# Side-chain swaps in a nanobody against an Algimonas HPt domain protein

The starting design was a 122-residue nanobody, modeled against a helical surface of an HPt domain-containing protein from Algimonas. All structures and binding effects here were computed, and only experiments could confirm them.

Target sequence: MSERQIDFDHLNKYVGGDVALTREIFGLFVHQTEMWGRGLDPASDDDVWESVTHSLKGSAKAVGAVNLATLCEAAEALVGDKRRMGARDVAVQNIEFAIEQIRTEIQRWEHAQSLKDLRGE

Starting nanobody: QVQLVESGGGSVQPGGSLRLSCVVSGYTFIIPFIGWFRQVPGKGLEWVSGISLLGSSTYYADSVKGRFTISQDNAKNTVYLQMNSLKPEDTAMYYCAAGFLPFRGPELYEYWGKGTQVTVSS

Structure prediction before any mutation:
């Protein structure tokens, strides 16, 4: 059992339990991970690699996805002398897995809200 | 480093219009969201409007819906806030801010401009 990937205490501090706002934030976050995920390429020039990993890190921090943010920070450093053979491939694999766990967690959250909506809660 | 520069503030009478601009520069990564906040002296920041630069979705506080329109010019890296039917209670220092998601609290916006004053008085 993996730990929860989204810090809901962090998120609720800023959204105050507003379900509609939370749903919008999650939708935009998922869209951002899909878009930047397509640009997450180990063969990229250092500038492109840094730009994509930094953007993913920023979105992860904002939504409270601490594990993803940590992975993106470590990946962001894999430039210049730190760009070792295979390191970016491992980073991409780890980042992609973390994103999938988060997307699954968001889908479970949305399902729970939809059930509440159907019951009039 | 990311820089945000607001312009277009000024003094107008009630019912008048102003167009604010926020020029974004100096970034080394993609900035996905721009918000406008305003502040009356002695009070906290109030969220006014926001725009997703990735999906072009727009967001407005209830107090400005129907009167304010946020838009972007991608070619100029500029976000605009068109303010129509201005009221005395719209008087404030207006700030643009850059962040990653459409939060309405100012603490999740990483980069801020210096502000532009809007004064609405008869």
């Amino acid at each position: 059992m993996s730990e929860r990937q989204i810090d809901f205490d962090h998120l609720n501090k800023y959204v105050g339990g507003d379900v509609a706002l939370t749903r919008e934030i999650f939708g935009l976050f998922v869209h951002q991970t899909e878009m930047w995920g397509r640009g997450l390429d180990p063969a990229s020039d250092d500038d492109v690699w840094e730009s994509v990993t930094h953007s993913l890190k920023g979105s992860a921090k904002a939504v409270g996805a601490v594990n993803l943010a940590t992975l993106c920070e470590a990946a962001e450093a894999l430039v210049g002398d730190k760009r070792r053979m295979g390191a970016r491939d491992v980073a991409v694999q780890n980042i992609e897995f973390a994103i999938e766990q988060i997307r699954t967690e968001i889908q479970r959250w949305e399902h729970a809200q939809s059930l509440k909506d159907l019951r009039g809660e | 480093q990311v820089q945000l520069v607001e312009s277009g503030g000024g003094s107008v009478q009630p019912g008048g219009s102003l167009r604010l601009s926020c020029v974004v520069s100096g970034y080394t990564f993609i900035i996905p969201f721009i918000g406008w906040f305003r502040q009356v002296p002695g009070k906290g920041l109030e969220w006014v409007s926001g725009i997703s630069l990735l999906g072009s979705s727009t967001y407005y506080a209830d107090s400005v819906k129907g009167r304010f329109t946020i838009s972007q010019d991608n070619a100029k890296n500029t976000v605009y806030l068109q303010m129509n039917s201005l009221k005395p209670e719209d008087t404030a220092m207006y700030y643009c801010a850059a962040g990653f998601l459409p939060f309405r609290g100012p603490e999740l916006y990483e980069y801020w401009g210096k502000g532009t004053q809007v004064t609405v008085s008869s």

Numbering runs sequentially along each chain and follows no antibody scheme. In the binder's CDR3 loop, Phe100 lay against target Ser55, Gly58 and Ser59, with a backbone hydrogen bond to Gln32. Binder Leu101, Pro102 and Phe103 covered a hydrophobic patch that included target Ile25, Leu28 and Ala62. CDR1 met the target around Trp36 and Ser51, while CDR2 reached Glu24, Gln32 and Met35.

## F100L

The modeled complex suggested that F100L loosened binding relative to the starting design. Leucine kept this CDR3 position hydrophobic but removed the flat ring that had rested on target Ser55, Gly58 and Ser59. The variant could not be placed reliably on the target, and Phe100 stayed.

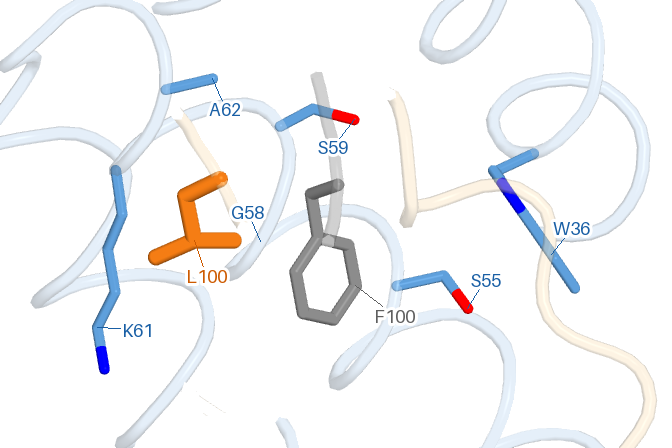
F100L is shown with the old side chain gray, the new one orange, and target residues, including Ser55, Gly58 and Ser59, blue. Here and below, any dashes link polar atoms that lie close in one sampled model; a bond that most other predictions lack is treated as absent in the text.

## L54S/F100W

L54S/F100W registered as a predicted affinity gain and became the best design so far. In CDR2, Ser54 gave up leucine's packing on target Gln32 and Met35. Trp100 kept phenylalanine's contacts and also reached target Trp36 and His54. The broader ring may have outweighed the lost packing, but neither swap was tested alone.

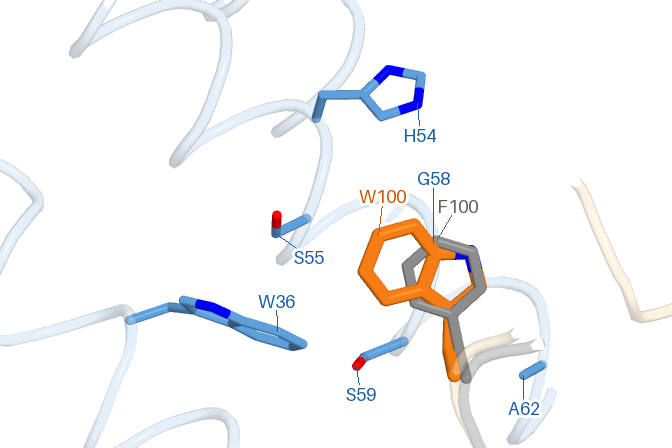
F100W is shown with target Trp36, His54, Ser55, Gly58 and Ser59.

## S54E/W100Y

Set against the best design so far, S54E/W100Y was predicted to bind better, and both swaps were carried forward. Glu54 reached target Met35, where serine had made no lasting contact. Tyr100 gave up target Trp36 and His54 but kept the serine and glycine surface and the backbone bond to Gln32. Either swap could have supplied the gain.

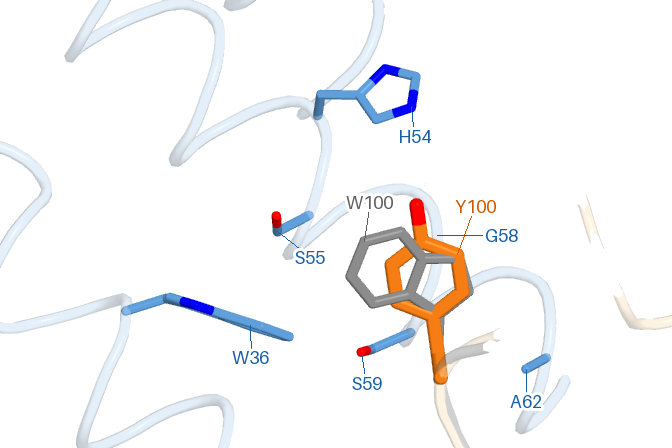
W100Y is shown with target Trp36, His54, Ser55, Gly58 and Ser59.

## G105A

In the model, G105A made the binder stickier toward the target, and it was kept. This CDR3 glycine had only grazed target Tyr14, whereas alanine packed against it. The added methyl group probably filled a small gap and may also have steadied the loop.

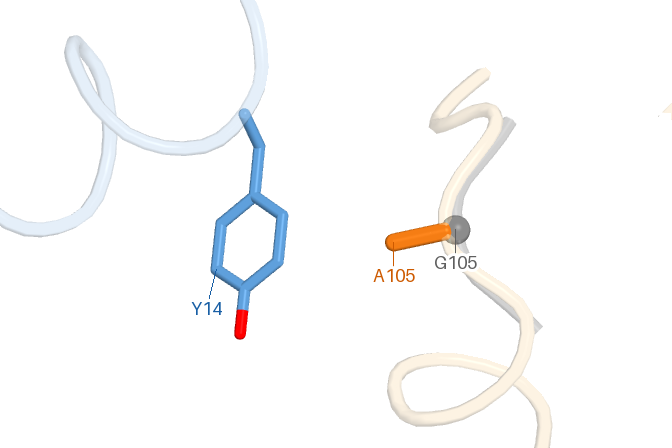
G105A is shown beside target Tyr14.

## L108M/E110L

L108M/E110L seemed to leave predicted affinity where it was and was not adopted. In CDR3, Met108 kept leucine's contact with target Tyr14 and added Ala62. Leu110 lost glutamate's hydrogen bond and packing with target His54, and binder Tyr59 lost a hydrogen bond to target Glu24. Gains and losses may have canceled.

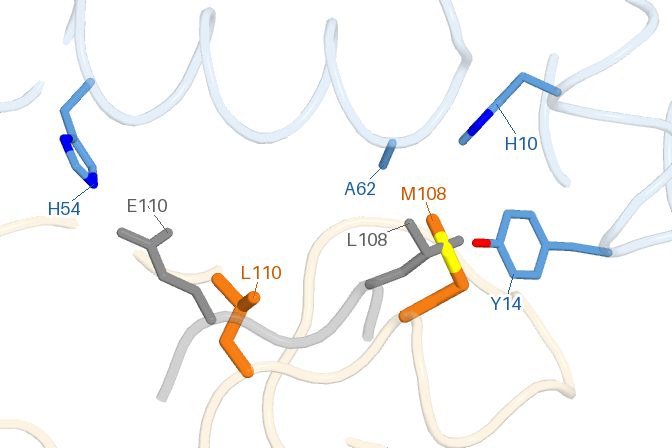
L108M/E110L is shown with target His10, Tyr14, His54 and Ala62.

## T28N

With T28N, the binder was expected to bind about as well as before, so threonine stayed. This CDR1 residue had only brushed target Asp47 and Ser51. Asn28 made a backbone hydrogen bond to Ser51, but that evidently added little at the edge of the site.

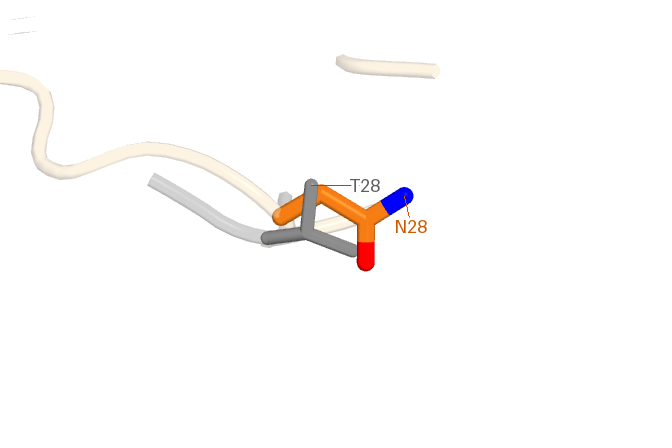
T28N is shown with no target residue near enough to be drawn.

## E54H/L108F

Modeling suggested that E54H/L108F weakened binding, and the pair was dropped. In the best design so far, Glu54 now packed on and hydrogen-bonded to target His31, and histidine did the same. Phe108 extended leucine's reach from target Tyr14 to His10 and Ala62, while binder Ile30 lost target Trp36. These contacts did not clearly explain the decline.

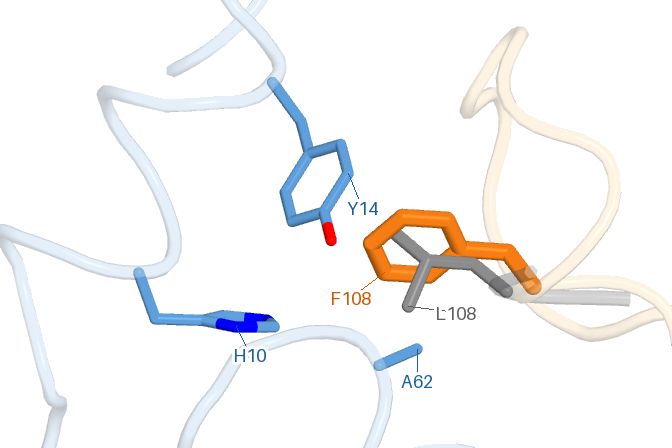
L108F is shown with target His10, Tyr14 and Ala62.

## Y59E/Y100Q

Y59E/Y100Q registered as a large predicted affinity loss and was discarded. Tyr59 in CDR2 had packed on and hydrogen-bonded to target Glu24, so glutamate here risked charge repulsion. Gln100 removed the ring over target Gly58. No dependable binding arrangement emerged, and the swaps' effects could not be separated.

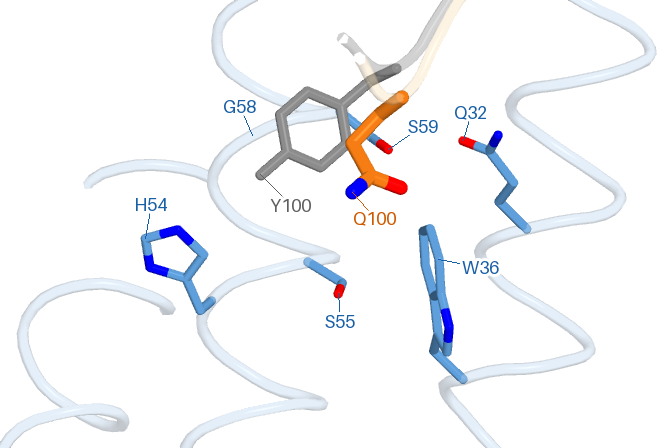
Y100Q is shown with target Gln32, Ser55, Gly58 and Ser59.

## F29M/L101V

Compared with the best design so far, F29M/L101V was predicted to bind far worse and was set aside. Binder Phe29 had rested on target Ser51, and Leu101 on the target's Leu28, Phe29 and Val63. The shorter valine may have underfilled that hydrophobic patch, but the variant's placement was uncertain and methionine could also have contributed.

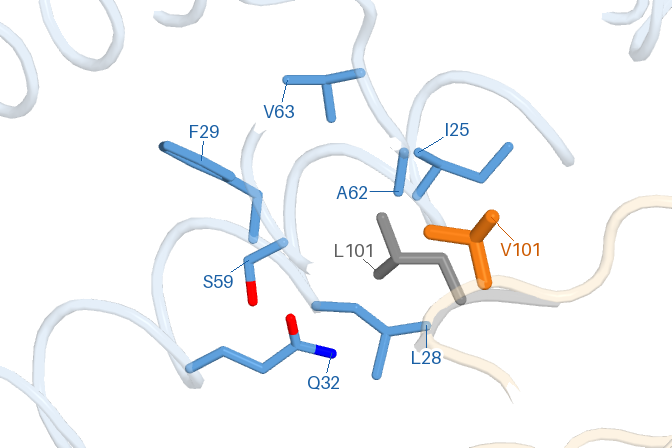
L101V is shown with target Leu28, Phe29, Ala62 and Val63.

## Y100L

Y100L made the modeled binder much less sticky, so tyrosine stayed. Leucine still bonded through its backbone to target Gln32, touched Ser55, Gly58 and Ser59, and even added Trp36, which binder Pro32 lost. Touching the same residues was apparently not enough. Glycine leaves a flat spot on a helix, which a ring probably covers better than a branched chain.

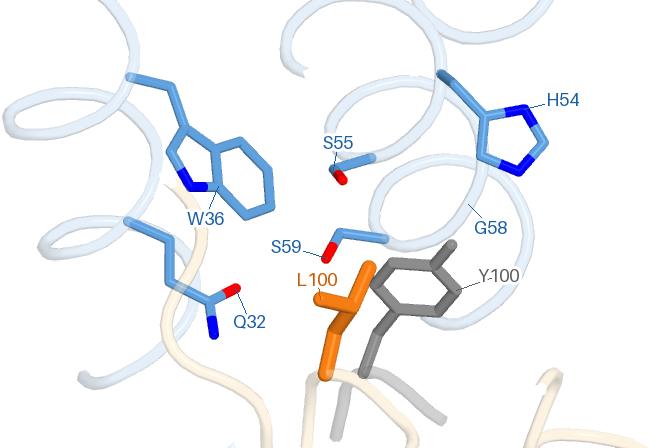
Y100L is shown with target Gln32, Trp36, Ser55, Gly58 and Ser59.

## Y100S

Y100S appeared to leave predicted affinity far lower and was not kept. Serine retained the backbone bond to target Gln32 and added a hydrogen bond to Ser59, but tyrosine's packing disappeared. The small polar group seemed a poor substitute for a broad ring.

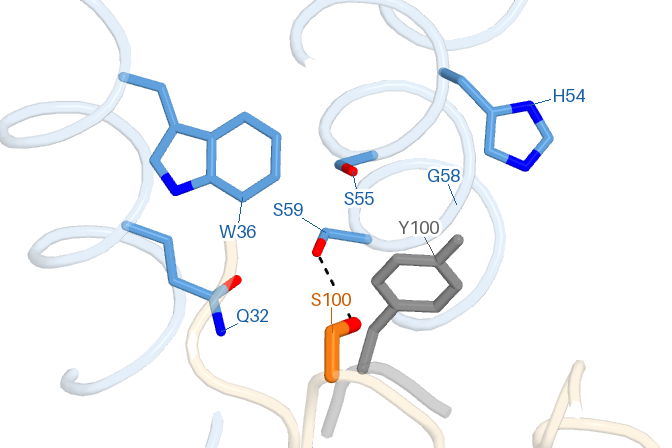
Y100S is shown with target Gln32, Ser55, Gly58 and Ser59.

## T28N/Y111V

With T28N/Y111V, the binder ended up with about the same predicted binding, and neither swap was adopted. Asn28 again made its backbone bond to target Ser51. In CDR3, Val111 lost tyrosine's glancing contact with target His54, which had apparently contributed little.

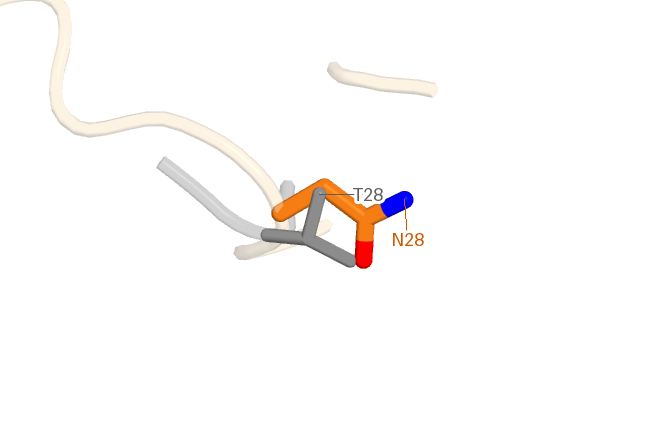
T28N is shown without target residues, as none lay close enough to draw.

## Y59S

The modeled complex suggested that Y59S loosened binding, and Tyr59 was retained. Serine lost both the packing and the hydrogen bond with target Glu24, despite having a hydroxyl of its own. It was presumably too short to reach, and new contacts from binder Leu101 and Pro102 did not compensate.

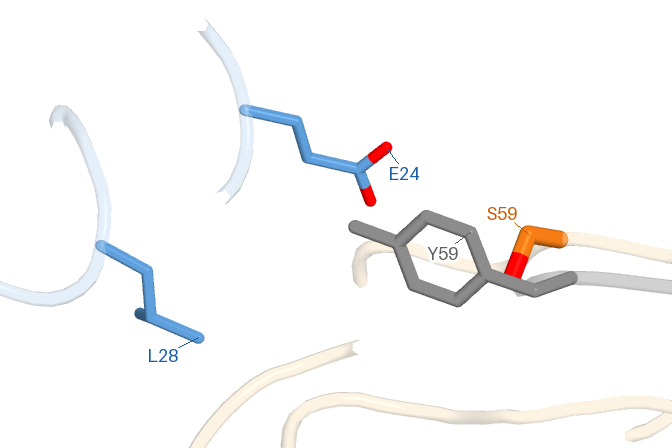
Y59S is shown with target Glu24 and Leu28.

## P32Y

P32Y registered as making no appreciable difference to predicted affinity, so proline stayed. The swap traded this CDR1 residue's packing on target Gln32 and Trp36 for a hydrogen bond to Ser55. Binder Ile30 also lost Trp36, but binder Tyr27 moved onto it and target Ser51 and Val52, perhaps offsetting the losses.

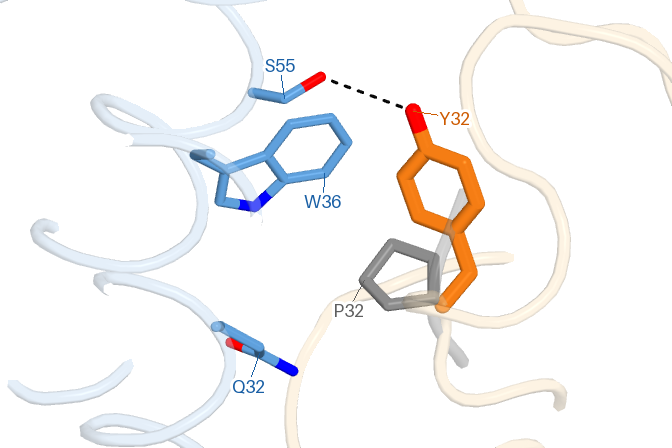
P32Y is shown with target Gln32, Trp36 and Ser55.

## P32A

Set against the best design so far, P32A was indistinguishable in predicted binding and was not adopted. Alanine lost target Gln32 but kept Trp36, which binder Tyr100 now also touched. With both a small and a large replacement tolerated, proline seemed dispensable here.

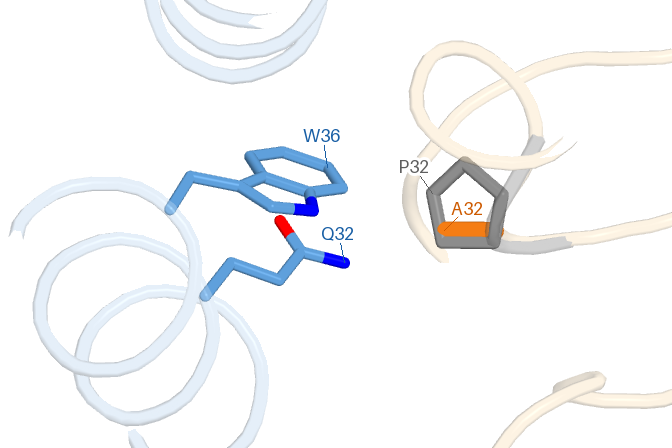
P32A is shown with target Gln32 and Trp36.

## Y59G/Y100Q

In the model, Y59G/Y100Q left the binder far less sticky, and it was discarded. Gly59 lost hold of target Glu24, although binder Ser57 picked up a hydrogen bond to it. Gln100 kept only its backbone bond to target Gln32. Both losses probably mattered, given the single swaps at these positions.

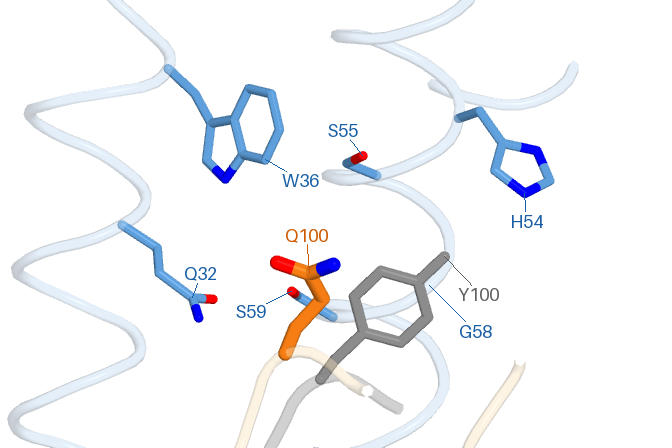
Y100Q is shown with target Gln32, Ser55, Gly58 and Ser59.

## Y59R/L108Y

Y59R/L108Y seemed to leave predicted affinity much lower and was also dropped. Arginine could in principle have paired with target Glu24, but it removed the ring that packed there. Tyr108 put a bulkier group where leucine had met target Tyr14. The model found no convincing fit, so neither swap could be singled out.

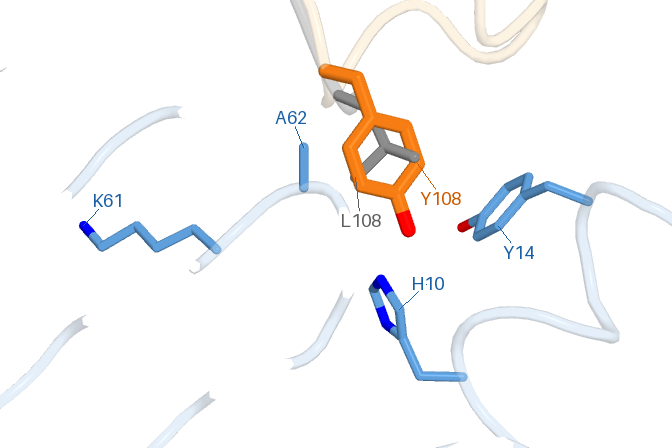
L108Y is shown with target His10, Tyr14, Lys61 and Ala62.

## The resulting design

The best design overall carried L54E/F100Y/G105A. It had a confidently modeled interface and was predicted to bind far better than the start.

Final nanobody: QVQLVESGGGSVQPGGSLRLSCVVSGYTFIIPFIGWFRQVPGKGLEWVSGISLEGSSTYYADSVKGRFTISQDNAKNTVYLQMNSLKPEDTAMYYCAAGYLPFRAPELYEYWGKGTQVTVSS

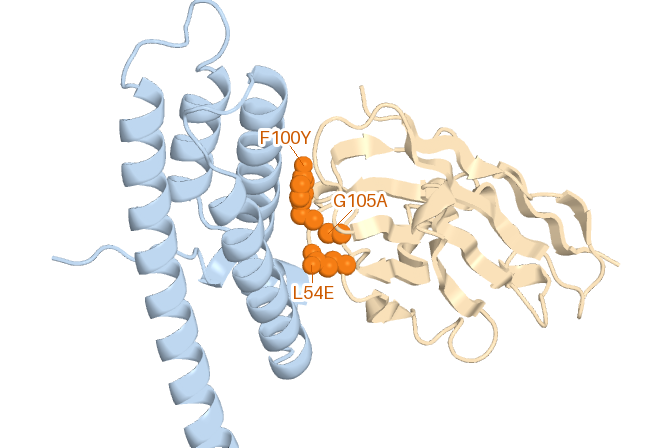
The final complex is shown with the target pale blue, the binder pale orange and the changed side chains as orange spheres.

## What this target wants from a binder

The predictions favored an aromatic ring at binder position 100, over target Ser55, Gly58 and Ser59, with the backbone bonded to Gln32. They also favored tyrosine at binder position 59 against target Glu24, and alanine over glycine at 105 against target Tyr14. Binder Leu101, Pro102 and Phe103 covered the hydrophobic patch, although only Leu101 was varied, and never alone. Glu54 suited target His31 in the final model, but its own contribution was not isolated.

Binder positions 28, 32 and 111 tolerated the swaps tried without a predicted gain. The models argued against leucine or serine at 100 and serine at 59. Glutamine at 100, glycine or charged residues at 59, valine at 101 and aromatics at 108 appeared only in pairs predicted to bind worse, so the case against them was less direct.